Biochemist: A patch that mixes greasy side chains with lysines and glutamates asks a binder to bury carbon without stranding charge. How does a nanobody manage that on this bacterial DUF3052 domain-containing protein?

The target is: MAGYSGKSLGDKLGLKAGMKVYFKNLPEEVQKELKEHIKEIKIVKTVKGTLDYLHVFEKETKELKKQFPKLVENLAEKGMIWISWPKGSSKVPTDLNENIVREIGLELGIVDVKVCAVSEIWSGLKFYKRKK

The starting nanobody is: QVQLQESGGGSVQAGGSLTLSCAASGYVFDLFIMGWFRQAPGKENEGVAAISSNGDRITYADSVKGRFTISRDNAKDTVYLRMNSLKPEDTAIYYCASLLGFTGGTYDVLYWGQGTQVTVSS

Predicted starting complex, target first:
């Protein structure tokens, strides 16, 4: 999955030491790849306050639409939201795809900036708040 | 501060039972796999049992299958090891651990507990 020395998954996702980070449904294979970053970040249990990095793994549009507004409400001005969904090739049932995830985020007033593979199973789309 | 605090160790006669507890604080307990490890005198550290974050996947070392039961209570941030039919060979320091994902038959340990002594006399 991550093939470059110096370019771990955590680096590609933009995780940095000291960030306040929320994860929902973080897959075990992704946890493994984030091992060194997990030791350096401040993982929080709930979506409250001002967070630097939020990453949710979802399979259903209905569930994503329910939670995404709260993620945006608690996103720091320079923070990022990653939404992950199963790849079409993964055989994991989902009604999500890149276009649906993008559309939901844009309707909430944030902008997508990057798509990448998070694992063999999961894709991710990164969002930031709009600059004023 | 991350802390894993074991309790419930002690001395017991062979055939007896003990239950170990490990209370976690300072991190998001219910995100991670939890496990128990042990180190007997003169032996390498070995995995005893592991339980997934939501409890739906459990593994045991062959030497304890059918005698030990791992469980967790995510509302109390606590993991347990119920040990029945104890043998002198089970004598060891037992450690709870917070684990990262599975790689090649092993777990990467994120945080270790302090350890609690279990002594089983014949």
């Amino acid at each position: 999955m991550a093939g470059y020395s110096g370019k771990s998954l955590g680096d590609k996702l933009g995780l940095k030491a000291g960030m306040k980070v929320y994860f929902k449904n973080l897959p075990e294979e992704v946890q493994k790849e984030l091992k060194e970053h997990i030791k350096e970040i401040k993982i929080v249990k709930t979506v409250k306050g001002t967070l630097d990095y939020l990453h949710v793994f979802e399979k259903e549009t209905k569930e994503l639409k329910k939670q995404f507004p709260k993620l945006v409400e608690n996103l720091a001005e320079k923070g990022m939201i990653w939404i992950s969904w199963p790849k079409g090739s993964s055989k994991v049932p989902t009604d999500l795809n890149e276009n649906i995830v993008r559309e939901i985020g844009l309707e909430l007033g944030i902008v997508d900036v990057k798509v990448c593979a998070v694992s063999e199973i999961w894709s991710g789309l990164k969002f930031y708040k709009r600059k004023k | 501060q991350v802390q894993l605090q074991e309790s419930g160790g002690g001395s017991v006669q062979a055939g007896g039972s003990l239950t170990l507890s490990c209370a976690a604080s300072g991190y998001v307990f219910d995100l991670f796999i939890m496990g128990w490890f042990r180190q007997a005198p003169g032996k390498e550290n070995e995995g005893v049992a592991a339980i997934s974050s939501n409890g739906d996947r459990i593994t045991y070392a062959d030497s304890v299958k059918g005698r030990f039961t791992i469980s967790r209570d995510n509302a109390k941030d606590t993991v347990y090891l119920r040990m029945n039919s104890l043998k002198p060979e089970d004598t060891a320091i037992y450690y709870c651990a917070s684990l990262l994902g599975f790689t090649g038959g092993t777990y990467d340990v994120l945080y270790w507990g302090q350890g609690t002594q279990v002594t089983v006399s014949s």

Structural biologist: Every structure and binding verdict here comes from computation rather than measurement. Numbering runs sequentially along each chain, not by an antibody scheme. Each step mutates the incumbent, the best design so far.

Biochemist: Would S53R/L100V help or hurt the interaction?

Structural biologist: It is predicted to help, and becomes the incumbent. In CDR2, S53 has no stable partner, whereas R53 hydrogen-bonds to target Q31 and the L26 backbone. In CDR3, V100 extends packing from target K35 to Q31 and K32, although binder D108 loses its K35 salt bridge. Either mutation could be responsible.

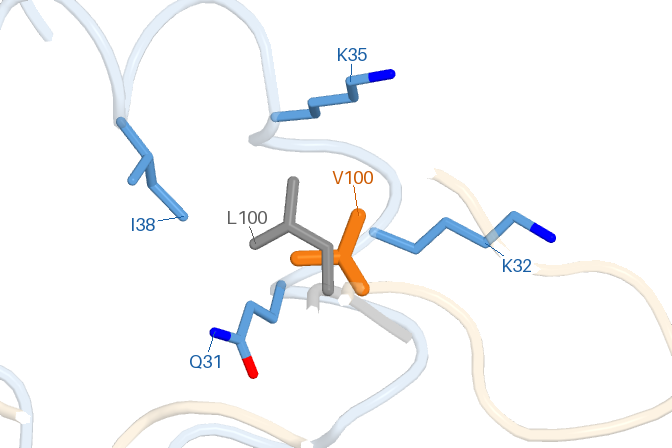
L100V, with the old side chain gray, the new orange, and target Q31, K32, K35 and I38 blue. Each close-up shows one of several predicted models, with close polar atoms joined by dashes; the text counts only contacts that most of the models share.

Biochemist: How would you classify L31W/I33L/R53N/R57P?

Structural biologist: Strongly affinity-reducing, by prediction. The incumbent's L31 rests on target L26 and I43, its R53 supplies hydrogen bonds, and its I33 and R57 engage target E28. The variant has no reliable placement, so I cannot apportion blame.

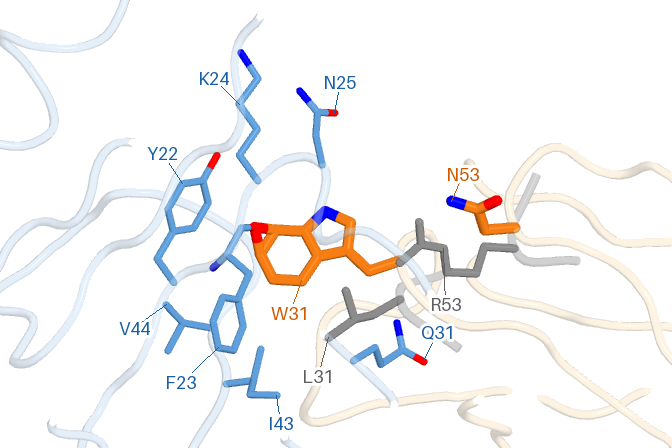
L31W and R53N, with target F23, N25, Q31 and I43.

Biochemist: Is T103D/L110M predicted to bind more strongly?

Structural biologist: Yes, and both CDR3 mutations carry forward. Flexible M110 keeps leucine's contacts with target K35 and K39 and adds I38, which binder F32 releases. Neither residue at 103 holds a partner, so methionine is the visible explanation, though untested alone.

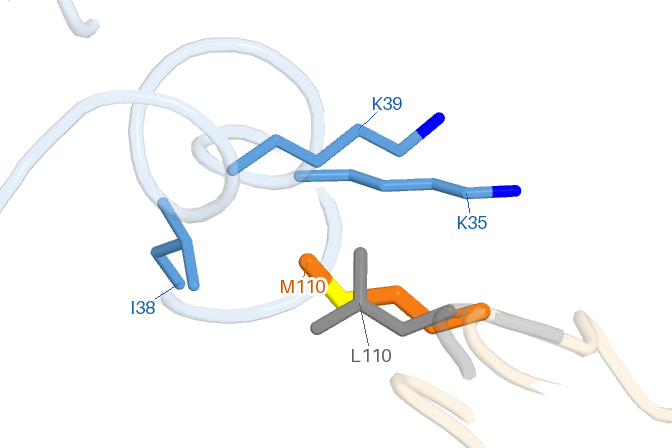
L110M beside target K35, I38 and K39.

Biochemist: Is R53S/V100L/V109F/M110L an upgrade?

Structural biologist: No, a large predicted downgrade. Serine forfeits arginine's hydrogen bonds, and F109 only grazes target K39, where valine made a backbone hydrogen bond to K35. Both leucines still pack against the target, so the polar losses may matter most.

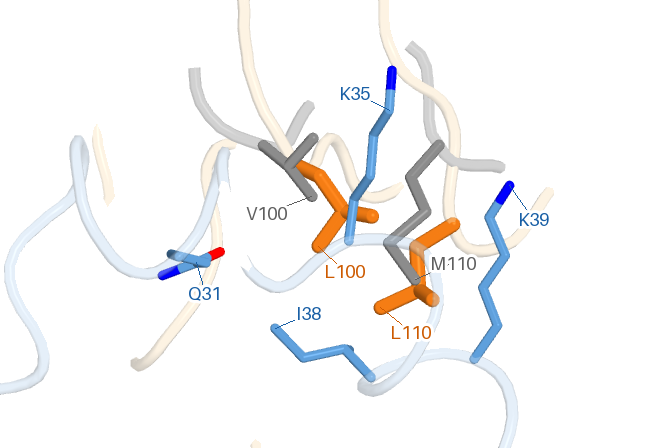
V100L and M110L with target Q31, K35, I38 and K39.

Biochemist: Does V28I/L31R improve or worsen binding?

Structural biologist: It worsens predicted binding sharply, leaving no trustworthy pose. In CDR1, V28 lies against target I43 and K45, and L31 against L26 and I43. Bringing charge into that oily patch seems the likelier culprit.

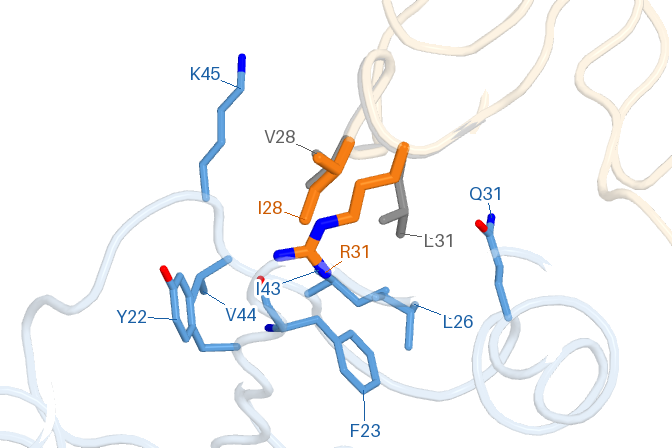
V28I/L31R laid onto the incumbent's pose, near target F23, L26, I43 and K45.

Biochemist: Would I33G/V100I help or hurt?

Structural biologist: Neither, really, in the model, so the incumbent stays. Binder I33 only brushes target E28, leaving glycine little to lose, and I100 meets target Q31 and K35 as valine does. Gains and losses elsewhere may cancel.

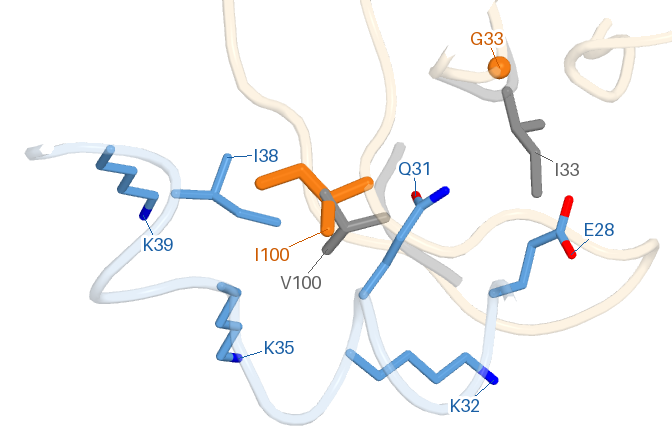
V100I and I33G with target E28, Q31, K35 and I38.

Biochemist: How would you classify L31R alone?

Structural biologist: Strongly affinity-reducing in the prediction, again without a dependable pose. So arginine needs no help from V28I to do the damage. Presumably target L26 and I43, which suit leucine, cannot compensate a charged group for shedding its water.

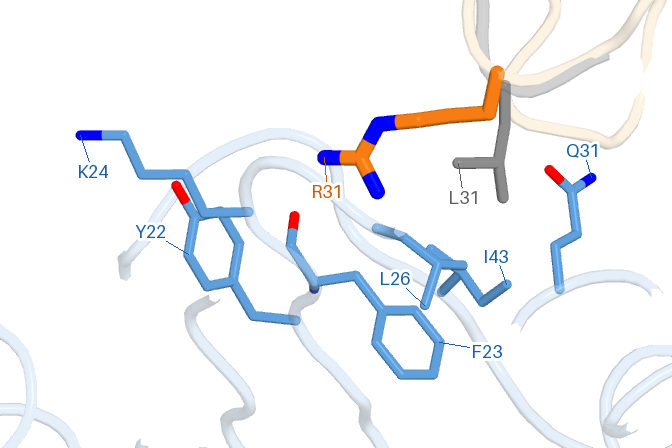
L31R laid onto the incumbent's pose, near target F23, L26, Q31 and I43.

Biochemist: Is L31F/I33G/G101Y/D108E predicted to bind more strongly?

Structural biologist: Yes, and it becomes the incumbent. F31 keeps leucine's contacts and spreads its ring onto target F23, Q31 and I38. Y101 covers target Q31, K32 and K35, where glycine hardly reached K32. The longer E108 bridges to target K39 as well as K35, despite approaching like-charged E36. G33 has no lasting contact. This step cannot divide the credit.

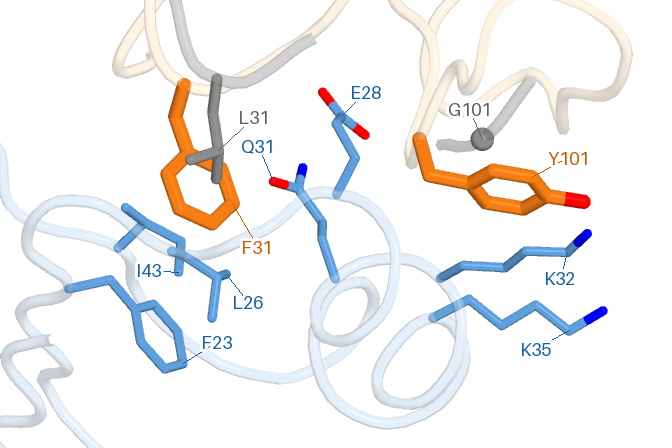
L31F and G101Y with target F23, L26, Q31, K32, K35 and I43.

Biochemist: Is F31L an upgrade?

Structural biologist: No, a predicted downgrade. Leucine retains target L26, I43 and the backbone hydrogen bond to Q31, but loses packing against F23, Q31 and I38. This isolates phenylalanine's benefit, probably fuller coverage of the hydrophobic patch.

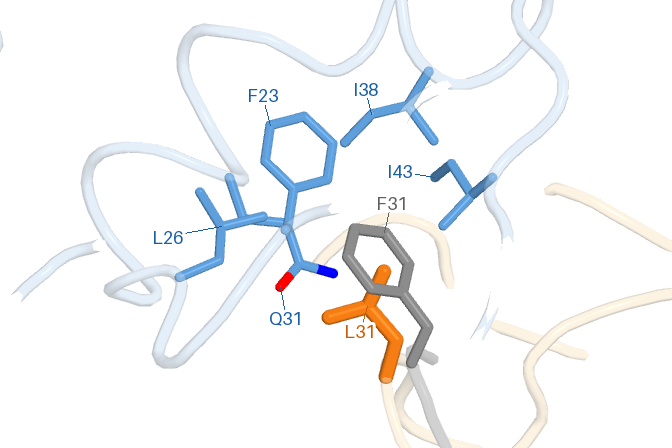
F31L among target F23, L26, Q31, I38 and I43.

Biochemist: Does R53K improve or worsen binding?

Structural biologist: It improves predicted binding and is kept. Lysine preserves the hydrogen bonds to target Q31 and the L26 backbone, but gives up arginine's packing and salt bridge with E28. The contacts don't explain the gain.

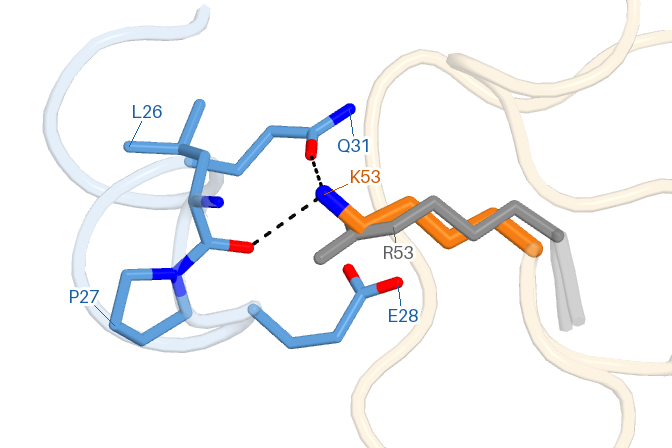
R53K beside target L26, P27, E28 and Q31.

Biochemist: Would K53H/V100Q help or hurt?

Structural biologist: It is expected to hurt badly. Histidine leans on target E28 and loses lysine's hydrogen bonds, perhaps for lack of reach. Polar Q100 trades valine's packing on target K35 and I38 for K39. Either change could be costly.

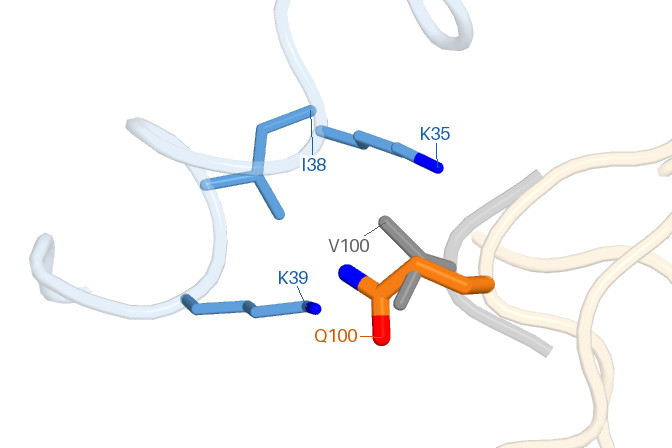
V100Q with target K35, I38 and K39.

Biochemist: How would you classify K53R/V100T/Y101P/F102T?

Structural biologist: Predicted affinity falls steeply, and no convincing complex emerges. In the incumbent, binder residues 100 to 102 follow the target's helical face, with backbone hydrogen bonds to Q31 and E28. Losing two rings and inserting proline may disrupt that fit. R53 served in earlier incumbents, so it is unlikely to explain everything.

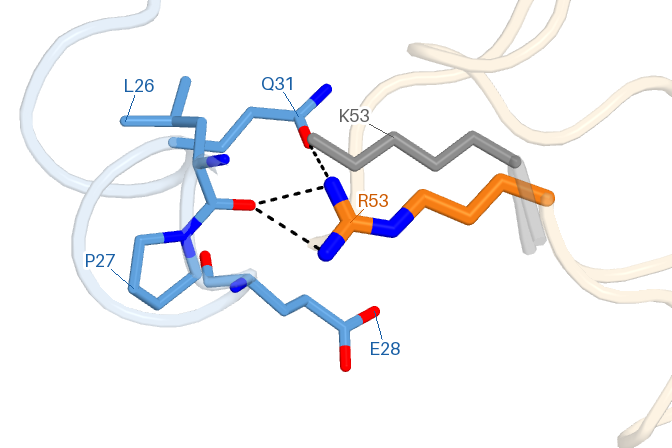
K53R near target L26, P27, E28 and Q31.

Biochemist: Is F32L/S52T/R57H/Y101L predicted to bind more strongly?

Structural biologist: No, far more weakly, and its placement is uncertain. Binder S52 and R57 contribute little contact beforehand, while F32 meets target I38 and Y101 covers Q31, K32 and K35. I suspect the lost rings, though neither is isolated.

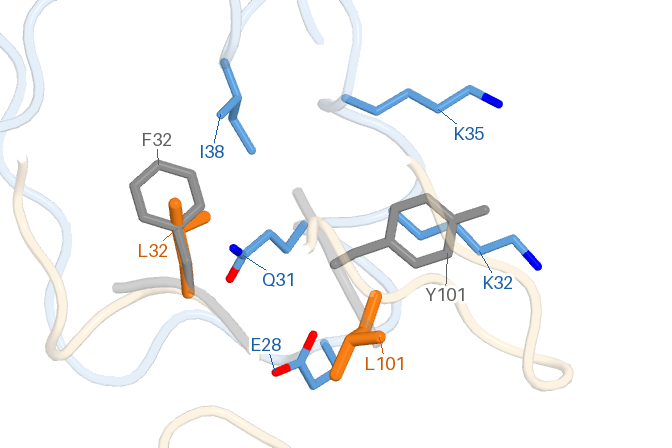
Y101L and F32L laid onto the incumbent's pose, with target Q31, K32, K35 and I38.

Biochemist: Is V28Q/D30N/F102T/E108I an upgrade?

Structural biologist: No, a severe computed downgrade, with no credible pose. It removes the acids pairing with target K45, K35 and K39, puts a polar residue against I43 and V44, and alters the residue whose backbone bonds to E28. Any of these could contribute.

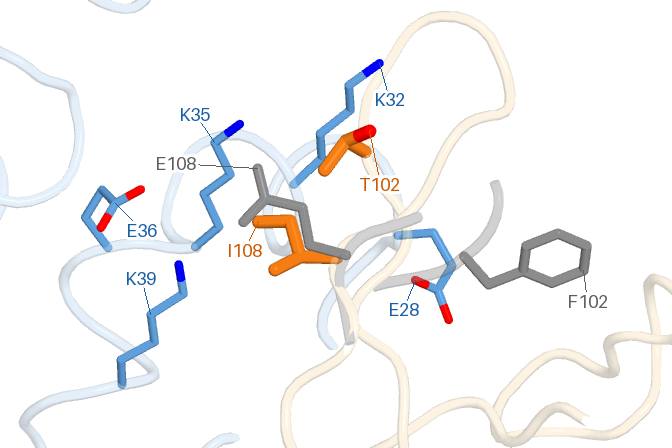
E108I and F102T laid onto the incumbent's pose, with target E28, K35, E36 and K39.

Biochemist: Does F31L/Y101G improve or worsen binding?

Structural biologist: It greatly worsens modelled binding. Both positions make backbone hydrogen bonds to target Q31, but the packing their rings supplied is gone. F31L alone cost less, suggesting that Y101 matters too, although that comparison had R53 in the binder.

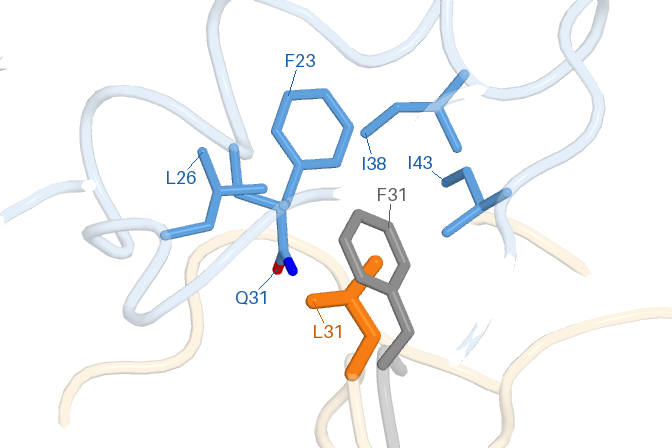
F31L with target F23, L26, Q31, I38 and I43.

Biochemist: Which design comes out best overall?

Structural biologist: The incumbent established by R53K, predicted to bind far better than the start, with a confidently modelled interface. It carries L31F/I33G/S53K/L100V/G101Y/T103D/D108E/L110M.

Its sequence is: QVQLQESGGGSVQAGGSLTLSCAASGYVFDFFGMGWFRQAPGKENEGVAAISKNGDRITYADSVKGRFTISRDNAKDTVYLRMNSLKPEDTAIYYCASLVYFDGGTYEVMYWGQGTQVTVSS

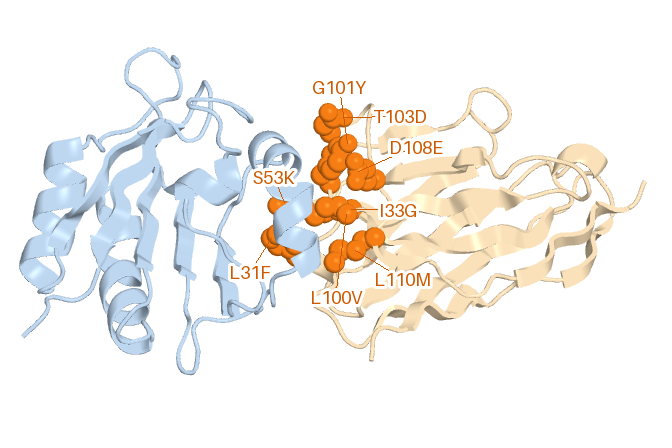
The final complex, with the target pale blue, the binder pale orange and side chains differing from the start as orange spheres.

Biochemist: What does this target want from a binder?

Structural biologist: The predictions favor phenylalanine at binder position 31, covering target F23, L26, I38 and I43, and lysine at 53, donating hydrogen bonds to target Q31 and the L26 backbone. Single mutations support both.

Less directly, they favor valine or isoleucine at 100 and tyrosine at 101 against the helical face, with hydrophobic V28 and F32 in CDR1. Binder acids answer the target's lysines: D30 pairs with K45, D103 with K32, and E108 with K35 and K39. Position 33 tolerates glycine.

They disfavor arginine at 31 and, less severely, leucine. Combinations that shorten 53, make 100 polar or strip the CDR3 rings also fare poorly.